# Mutating a nanobody against a DUF1292 domain-containing protein

Target, a DUF1292 domain-containing protein from a Halanaerobiaceae bacterium: MANEGTFWIDEEEGLLIIRDMDGVEDQFVIEDELFIDDNRYLILIPEESIDDAEAEAFVLKIINDQDEEVLTVIDDEEEFQMVKENYESLP

Starting nanobody binder, numbered sequentially along its chain: QVQLVESGGGLVQAGGSLRLSCAASGSGLIMDLMGWYRQAPGKQREVVATSTSSLTTNYADSVKGRFTISRDNDKNTVDLQMNNLKPEDTADYYCRANLWPTRSTFSIYWGQGTQVTVSS

Predicted starting complex, target first:
């Protein structure tokens, strides 16, 4: 179980939890979830800032790496523009 | 730091019109998305209309044909022209803006809200 960090989703609370190597947990509200071309993306807002007039949101991609789900950033410009456009166009 | 300042709400009779305005100040950057959301008592906040910096617009089905969003990138403003208002349009209306400095993060800004009340 120990690694560079782990995550899991609390479906009941709508949260994503990340636990670092020191056991410190950070909680994120899953503000939105996108499925684009069989890829899954999460829009995350730190739980402590969800009601603020200004919040920083994070975009992460869930991928399967050797039968394990991992979180990664979007590092392809075309993929990023597609995700951004999809997110900003949805009602 | 970015601040959104809303104006234009008020009380209006059904069938009437109002124009909401929102100005973003504080950064000098053109927002990637600006738009209007609303929240009626006891309901979740919902999107009304949005406009991208390239002026692509989206509307909730319930307001199509009655509301028009317009955006001025030079002034960093977004307006919502609301025509043929109905009692069900009664809500607090919130300006929202997004700014994407990177591919991994973006900032979400909300205004303070302006009340629209439509009487029958």

All structures and binding effects here are computed estimates that have not been tested experimentally.

## Leu33→Pro

How does binding shift, if at all, with Leu33→Pro in the binder's CDR1?

Prediction: It shifts sharply downward. Leu33 rests against target Glu88, whereas the proline design has no reliable bound structure. Proline may distort the local backbone as well as removing that contact. The starting sequence remains the parent, the design to beat.

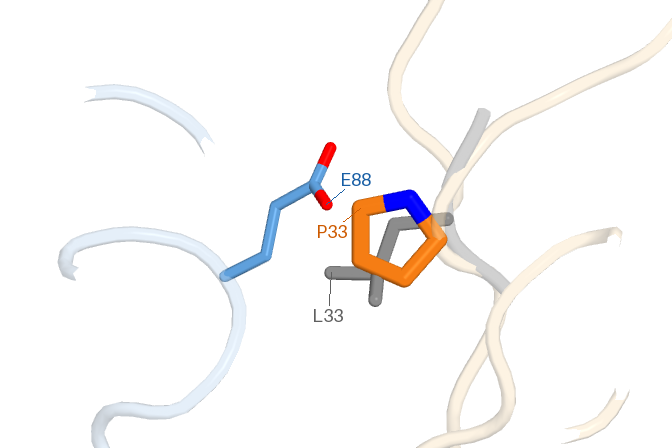
Leu33→Pro beside target Glu88, with the old side chain gray, the new one orange and the target blue. Dashes in these pictures mark polar contacts in a single prediction; the text follows the consensus of the predictions, so the two can differ.

## Thr102→Ile

Is binding gained or reduced with Thr102→Ile in CDR3?

Prediction: Greatly reduced, so the parent stays. Thr102 only grazes target Phe80, yet the isoleucine design cannot be placed with confidence. So slight a contact does not explain the loss.

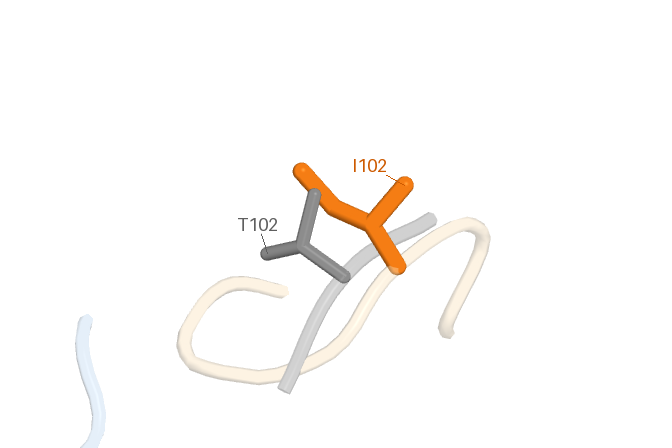
Thr102→Ile, with no target residue near enough to draw.

## Ser107→Val and Tyr109→His

Do Ser107→Val and Tyr109→His in CDR3 sacrifice binding strength?

Prediction: No, strength is roughly preserved. Ser107 brushes target Ala55, while valine lies against target Glu54. Histidine maintains the tyrosine's contact with that same glutamate. Elsewhere, added packing may be offset by binder Asp32 approaching the like charge of target Glu88. Neither mutation is kept.

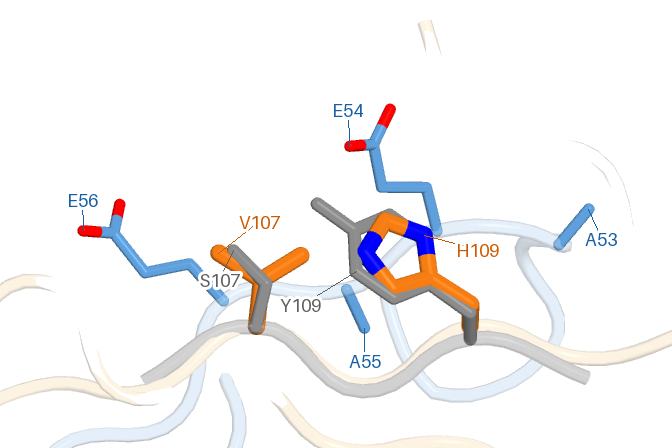
Ser107→Val and Tyr109→His along target Ala53 to Glu56.

## Asn98→Tyr and Ser107→Asp

Which way, if any, does binding move with Asn98→Tyr and Ser107→Asp in CDR3?

Prediction: Far downward, and both are dropped. Asn98 lightly touches target Tyr87 and Glu88, as Ser107 does target Ala55. No dependable complex emerges after mutation. The ring may crowd the interface, or the acidic target may repel aspartate, but the effects cannot be separated.

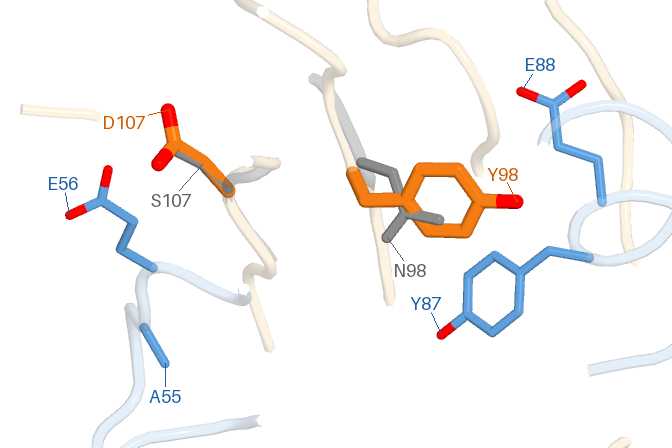
Asn98→Tyr and Ser107→Asp with target Ala55, Glu56, Tyr87 and Glu88.

## Thr50→Ile

Is binding gained or reduced with Thr50→Ile in CDR2?

Prediction: Neither; it is about the same. Threonine skims target Glu88, and the larger isoleucine settles against target Ser89. This extra nonpolar contact brings no clear benefit, so the parent stands.

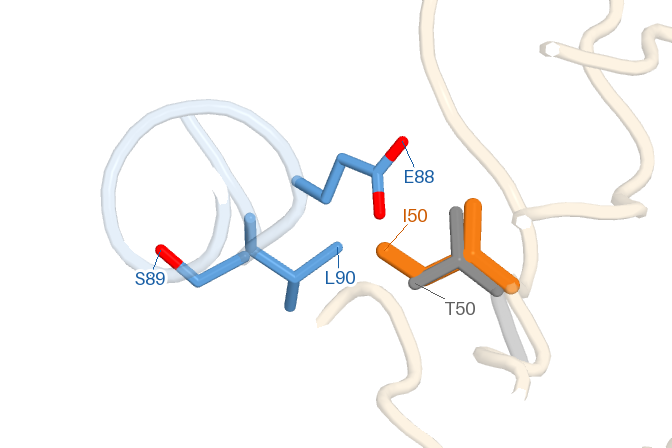
Thr50→Ile near target Glu88, Ser89 and Leu90.

## Arg103→Ile and Tyr109→Ser

Do Arg103→Ile and Tyr109→Ser in CDR3 cost binding strength?

Prediction: Yes, strength is lost, and the pair is discarded. Arg103 forms a salt bridge with target Glu77 and leans on target Phe80, while Tyr109 contacts target Glu54. The new design's placement is uncertain. Losing either the positive charge or the aromatic ring could be responsible.

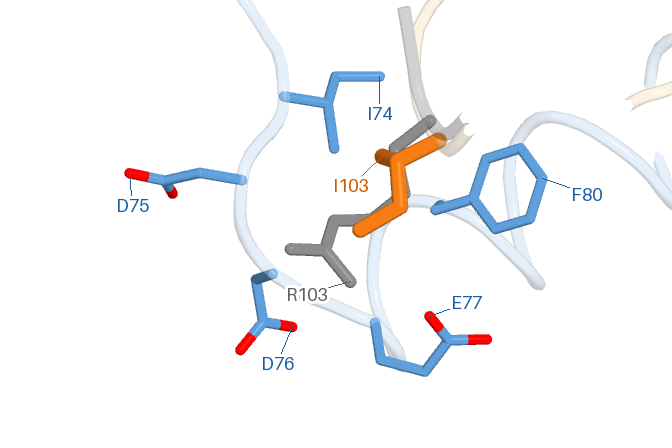
Arg103→Ile near target Asp75, Glu77 and Phe80.

## Trp100→Val and Tyr109→Arg

How does binding shift, if at all, with Trp100→Val and Tyr109→Arg in CDR3?

Prediction: It shifts steeply downward, leaving the parent in place. Trp100 nestles among target Val59, Phe80, Lys84 and Glu88, hydrogen bonding to the last. The mutated binder finds no convincing fit. Valine is probably too small for this site, although replacing Tyr109 beside target Glu54 may contribute.

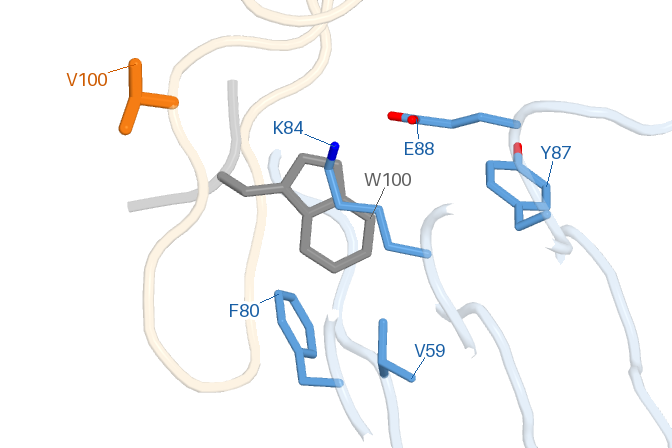
Trp100→Val among target Val59, Phe80, Lys84, Tyr87 and Glu88.

## Phe106→Tyr and Ser107→Arg

Is binding gained or reduced with Phe106→Tyr and Ser107→Arg in CDR3?

Prediction: Greatly reduced, and neither is kept. Phe106 sits in a largely nonpolar patch of target Ile43, Ala57, Val59 and Tyr87, while Ser107 hardly reaches the target. The new complex is too uncertain to read. Tyrosine's hydroxyl may suit the patch poorly, but arginine could also interfere.

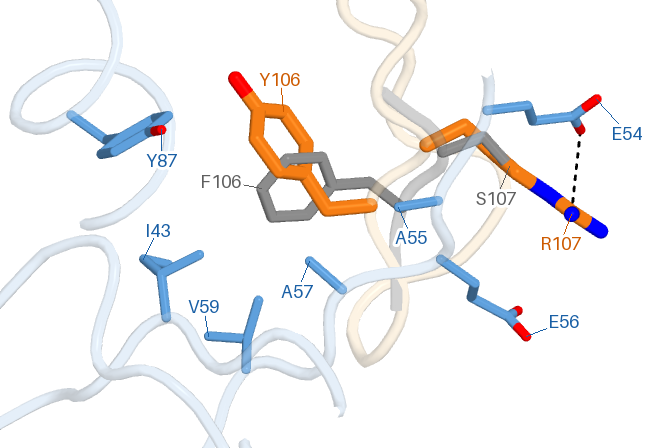
Phe106→Tyr and Ser107→Arg with target Ile43, Glu54 to Ala57, Val59 and Tyr87.

## Phe106→Tyr and Ile108→Gln

Does pairing Phe106→Tyr with Ile108→Gln in CDR3 sacrifice binding strength?

Prediction: Yes, a great deal, so the parent stays. Ile108 packs against target Ile45 and Ala57, next to the patch under binder Phe106. Again no trustworthy complex results. Both mutations bring polar groups to a nonpolar surface, a plausible cause, though neither is tested alone.

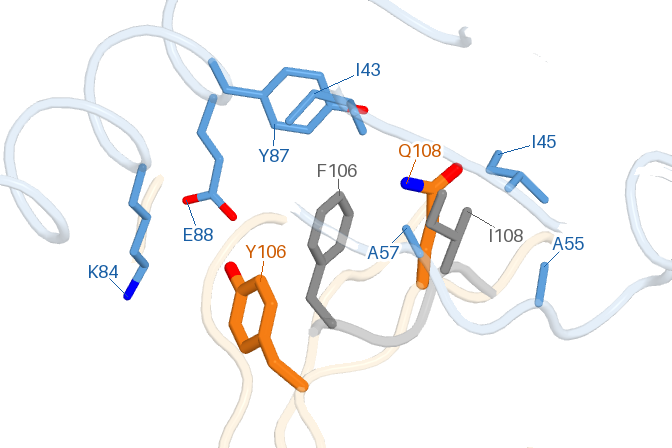
Phe106→Tyr and Ile108→Gln laid onto the parent's pose, near target Ile43, Ile45, Ala57 and Tyr87.

## Thr50→Lys and Thr102→Asn

Which way, if any, does binding move with Thr50→Lys in CDR2 and Thr102→Asn in CDR3?

Prediction: Upward, and this design becomes the parent. Where Thr50 only skimmed target Glu88, the longer lysine donates a hydrogen bond to the backbone of target Leu90. Asn102, like threonine, just grazes target Phe80. Binder Thr105 gains a hydrogen bond to target Glu56, while binder Val47 and Asn58 lose their packing against target Pro91 and Ser89, respectively. Lysine's bond may help, but the gain belongs to the pair.

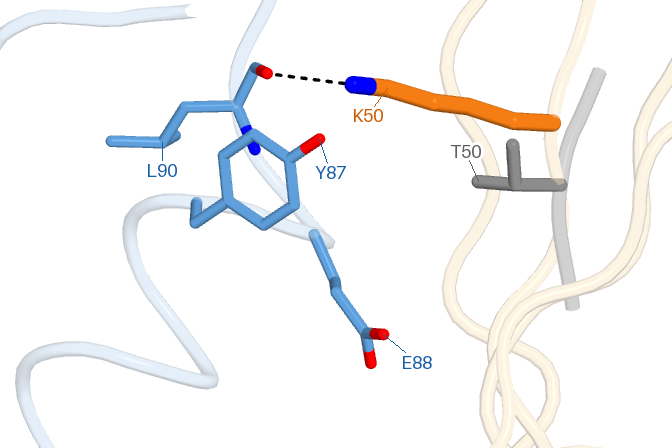
Thr50→Lys near target Tyr87, Glu88 and Leu90.

## Phe106→Ser

Is binding gained or reduced with Phe106→Ser?

Prediction: Reduced, so phenylalanine stays. Serine preserves the backbone hydrogen bond with target Ala57 but gives up all the ring's packing, and several contacts elsewhere change. Backbone pairing alone appears insufficient here.

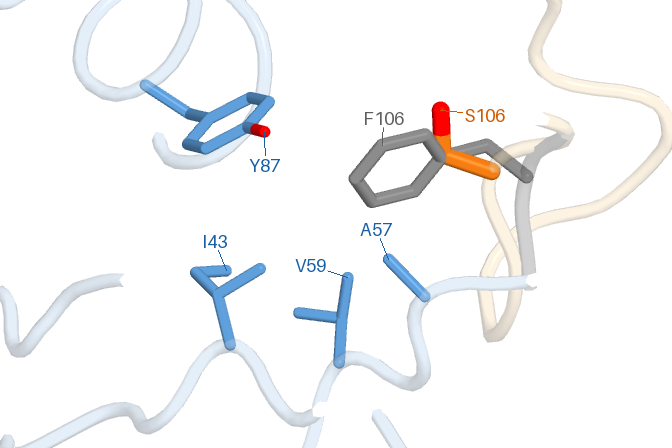
Phe106→Ser facing target Ile43, Ala57, Val59 and Tyr87.

## Asn58→Thr

Does Asn58→Thr in CDR2 sacrifice binding strength?

Prediction: No, strength improves, and the mutation is carried forward. In the parent, Asn58 rests on target Pro91. Threonine keeps that contact, packs against target Ser89 and hydrogen bonds to its backbone. Binder framework residue Val47 also regains target Pro91. A compact side chain with both hydroxyl and methyl groups seems to suit this end of the target.

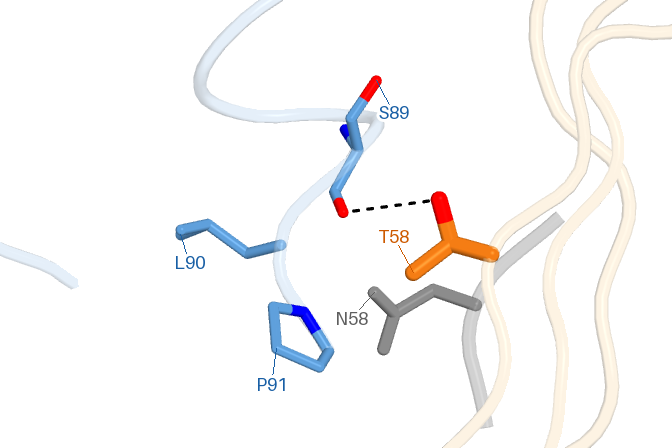
Asn58→Thr beside target Ser89, Leu90 and Pro91.

## Ile108→Val

How does binding shift, if at all, with Ile108→Val?

Prediction: It shifts downward, and isoleucine is retained. The backbone hydrogen bond with target Ala55 survives, but packing against target Ile45 and Ala57 disappears. With one carbon fewer, valine apparently falls short of that surface.

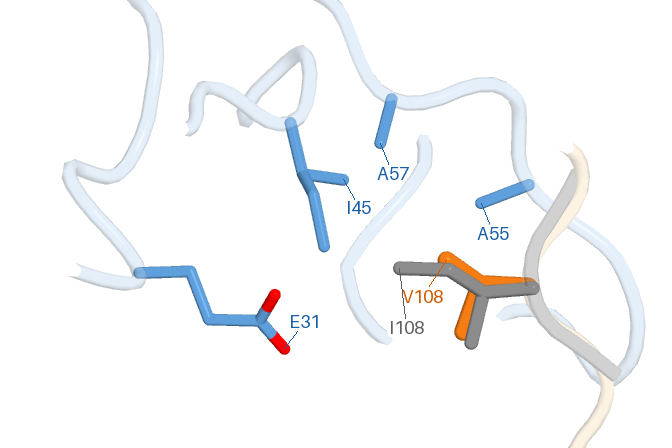
Ile108→Val with target Glu31, Ile45, Ala55 and Ala57.

## Arg103→Lys and Ser107→Leu

Is binding gained or reduced with Arg103→Lys and Ser107→Leu?

Prediction: Gained, and both join the parent. Lysine preserves arginine's salt bridge to target Glu77 and its contact with target Phe80, and also reaches target Asp75. Leucine lies against target Glu56, whereas serine only brushed target Glu54 and Ala55. Either addition could account for the improvement.

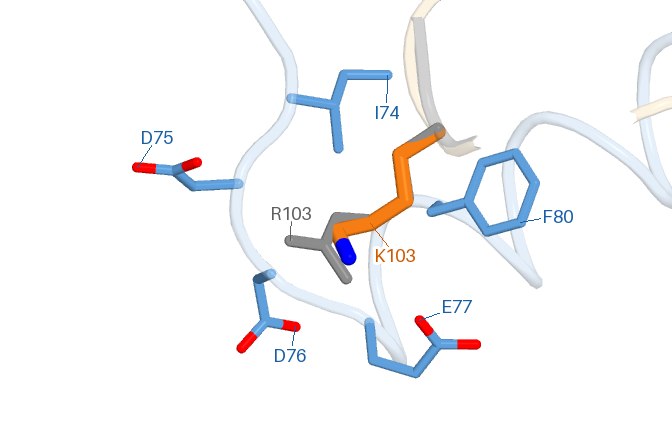
Arg103→Lys near target Asp75, Glu77 and Phe80.

## Arg96→Lys and Ile108→Phe

Do Arg96→Lys and Ile108→Phe in CDR3 cost binding strength?

Prediction: Yes, heavily, and both are dropped. Lysine keeps Arg96's hydrogen bond to target Tyr87 but loses its salt bridge with target Glu31. Phenylalanine adds target Glu31 and Ile43 to isoleucine's contacts, yet binder Thr58 lets go of target Ser89 and Pro91. The larger ring may nudge the binder out of position, or the missing salt bridge may matter more.

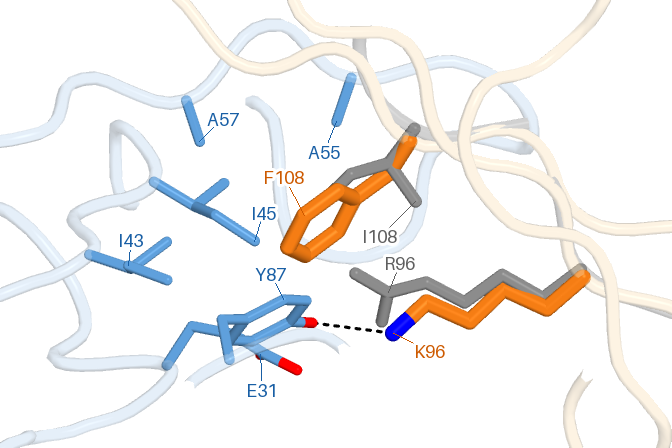
Arg96→Lys and Ile108→Phe among target Glu31, Ile43, Ile45 and Tyr87.

## Arg96→Ser and Ile108→Leu

Which way, if any, does binding move with Arg96→Ser and Ile108→Leu?

Prediction: Downward, so the parent stands. Serine loses arginine's links to target Glu31 and Tyr87. Leucine holds the backbone bond to target Ala55 but no longer packs against target Ile45 and Ala57, suggesting that branching matters as well as size. Either loss could explain the decline.

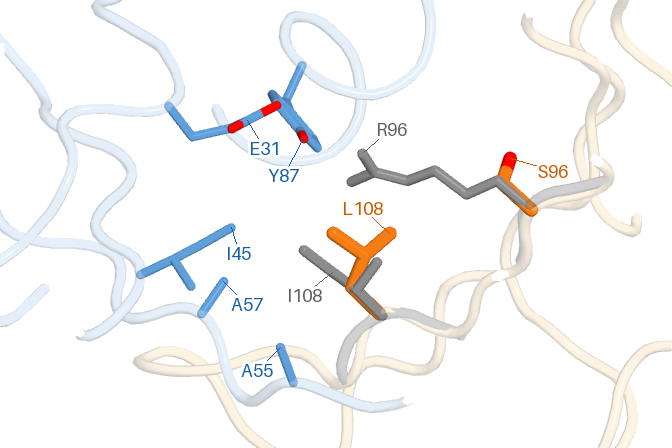
Arg96→Ser and Ile108→Leu with target Glu31, Ile45, Ala57 and Tyr87.

## Asn98→Asp and Thr105→Ser

Is binding gained or reduced with Asn98→Asp and Thr105→Ser in CDR3?

Prediction: Gained, giving a new parent. Serine keeps threonine's packing against target Glu56 and Phe58 and makes a hydrogen bond to that glutamate, which Thr105 lacks at this stage. Asp98 still grazes target Tyr87 but no longer target Glu88. That residue also parts from binder Trp100 and meets binder Thr52. The serine's bond may help, though neither mutation is isolated.

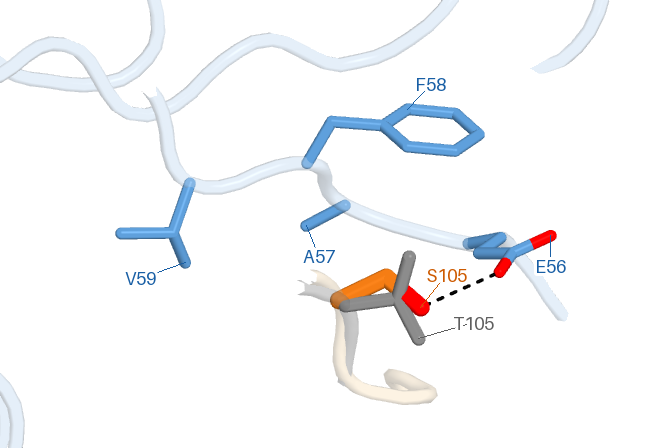
Thr105→Ser along target Glu56 to Val59.

## Thr52→Ser

Does Thr52→Ser in CDR2 sacrifice binding strength?

Prediction: No, strength is about the same. Removing the methyl group reduces packing against target Glu88 to a light touch, so this contact probably contributes little. The parent keeps threonine.

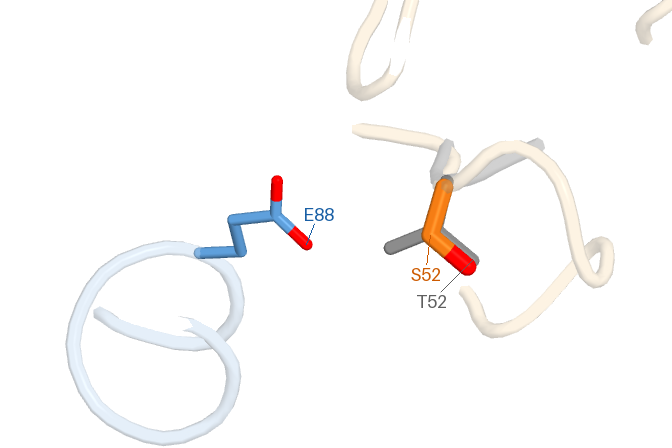
Thr52→Ser beside target Glu88.

## Asn102→Asp and Phe106→Thr

How does binding shift, if at all, with Asn102→Asp and Phe106→Thr?

Prediction: It shifts downward, and neither is kept. Binder residue 102 stays at the edge of target Phe80. Thr106 retains the backbone bond with target Ala57 but loses the ring's packing. The resemblance to Phe106→Ser points to that loss, though the added negative charge may also count.

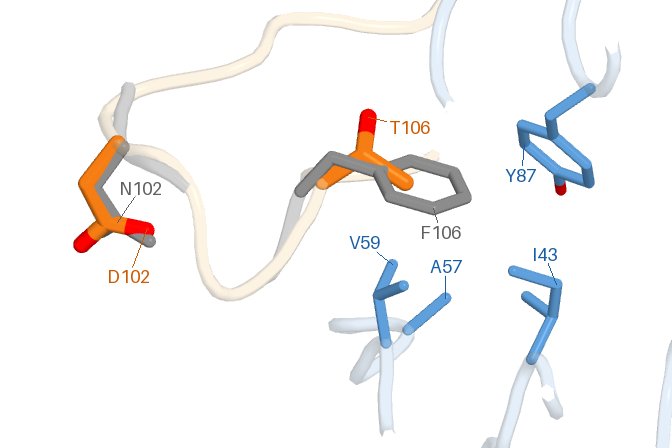
Phe106→Thr and Asn102→Asp with target Ile43, Ala57, Val59 and Tyr87.

## The resulting design

The best design carries Thr50→Lys, Asn58→Thr, Asn98→Asp, Thr102→Asn, Arg103→Lys, Thr105→Ser and Ser107→Leu. It is predicted to bind far better than the starting nanobody, with a confidently modeled interface.

Final sequence: QVQLVESGGGLVQAGGSLRLSCAASGSGLIMDLMGWYRQAPGKQREVVAKSTSSLTTTYADSVKGRFTISRDNDKNTVDLQMNNLKPEDTADYYCRADLWPNKSSFLIYWGQGTQVTVSS

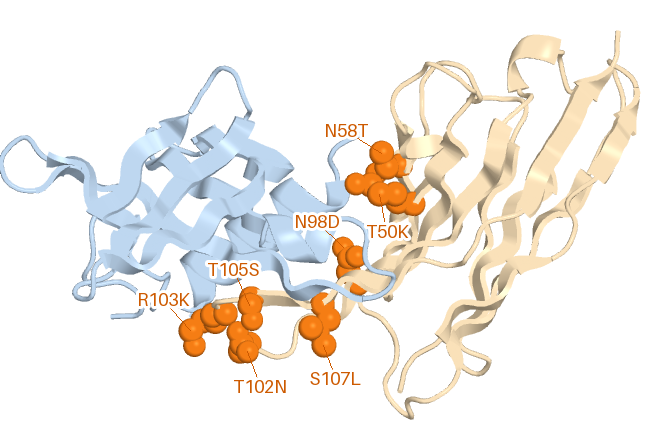
The final complex, with the target pale blue, the binder pale orange and the mutated side chains as orange spheres.

## What this target wants from a binder

The predictions favor a binder whose backbone at 104, 106, 108 and 110 pairs with target Val59, Ala57, Ala55 and Ala53, supported by closely fitting nonpolar side chains. Single mutations support the ring of Phe106 and the reach of Ile108. The case for the large Trp100 rests on its contacts and one double mutation.

Around this core, the favored binder has Arg96 bonding to target Tyr87 and a positive charge at 103 facing target Glu77. Hydrogen bond donors also appear useful: a long Lys50, and compact Thr58 and Ser105. Of these, only Thr58 improves predicted binding in isolation. Leu107, which adds packing against target Glu56, likewise arrives in a pair.

The predictions argue against small or polar replacements at binder positions 106 and 108, proline at 33 and isoleucine at 102. Designs that replace Arg96 while enlarging or reshaping Ile108 also fare worse, even when they add local contacts.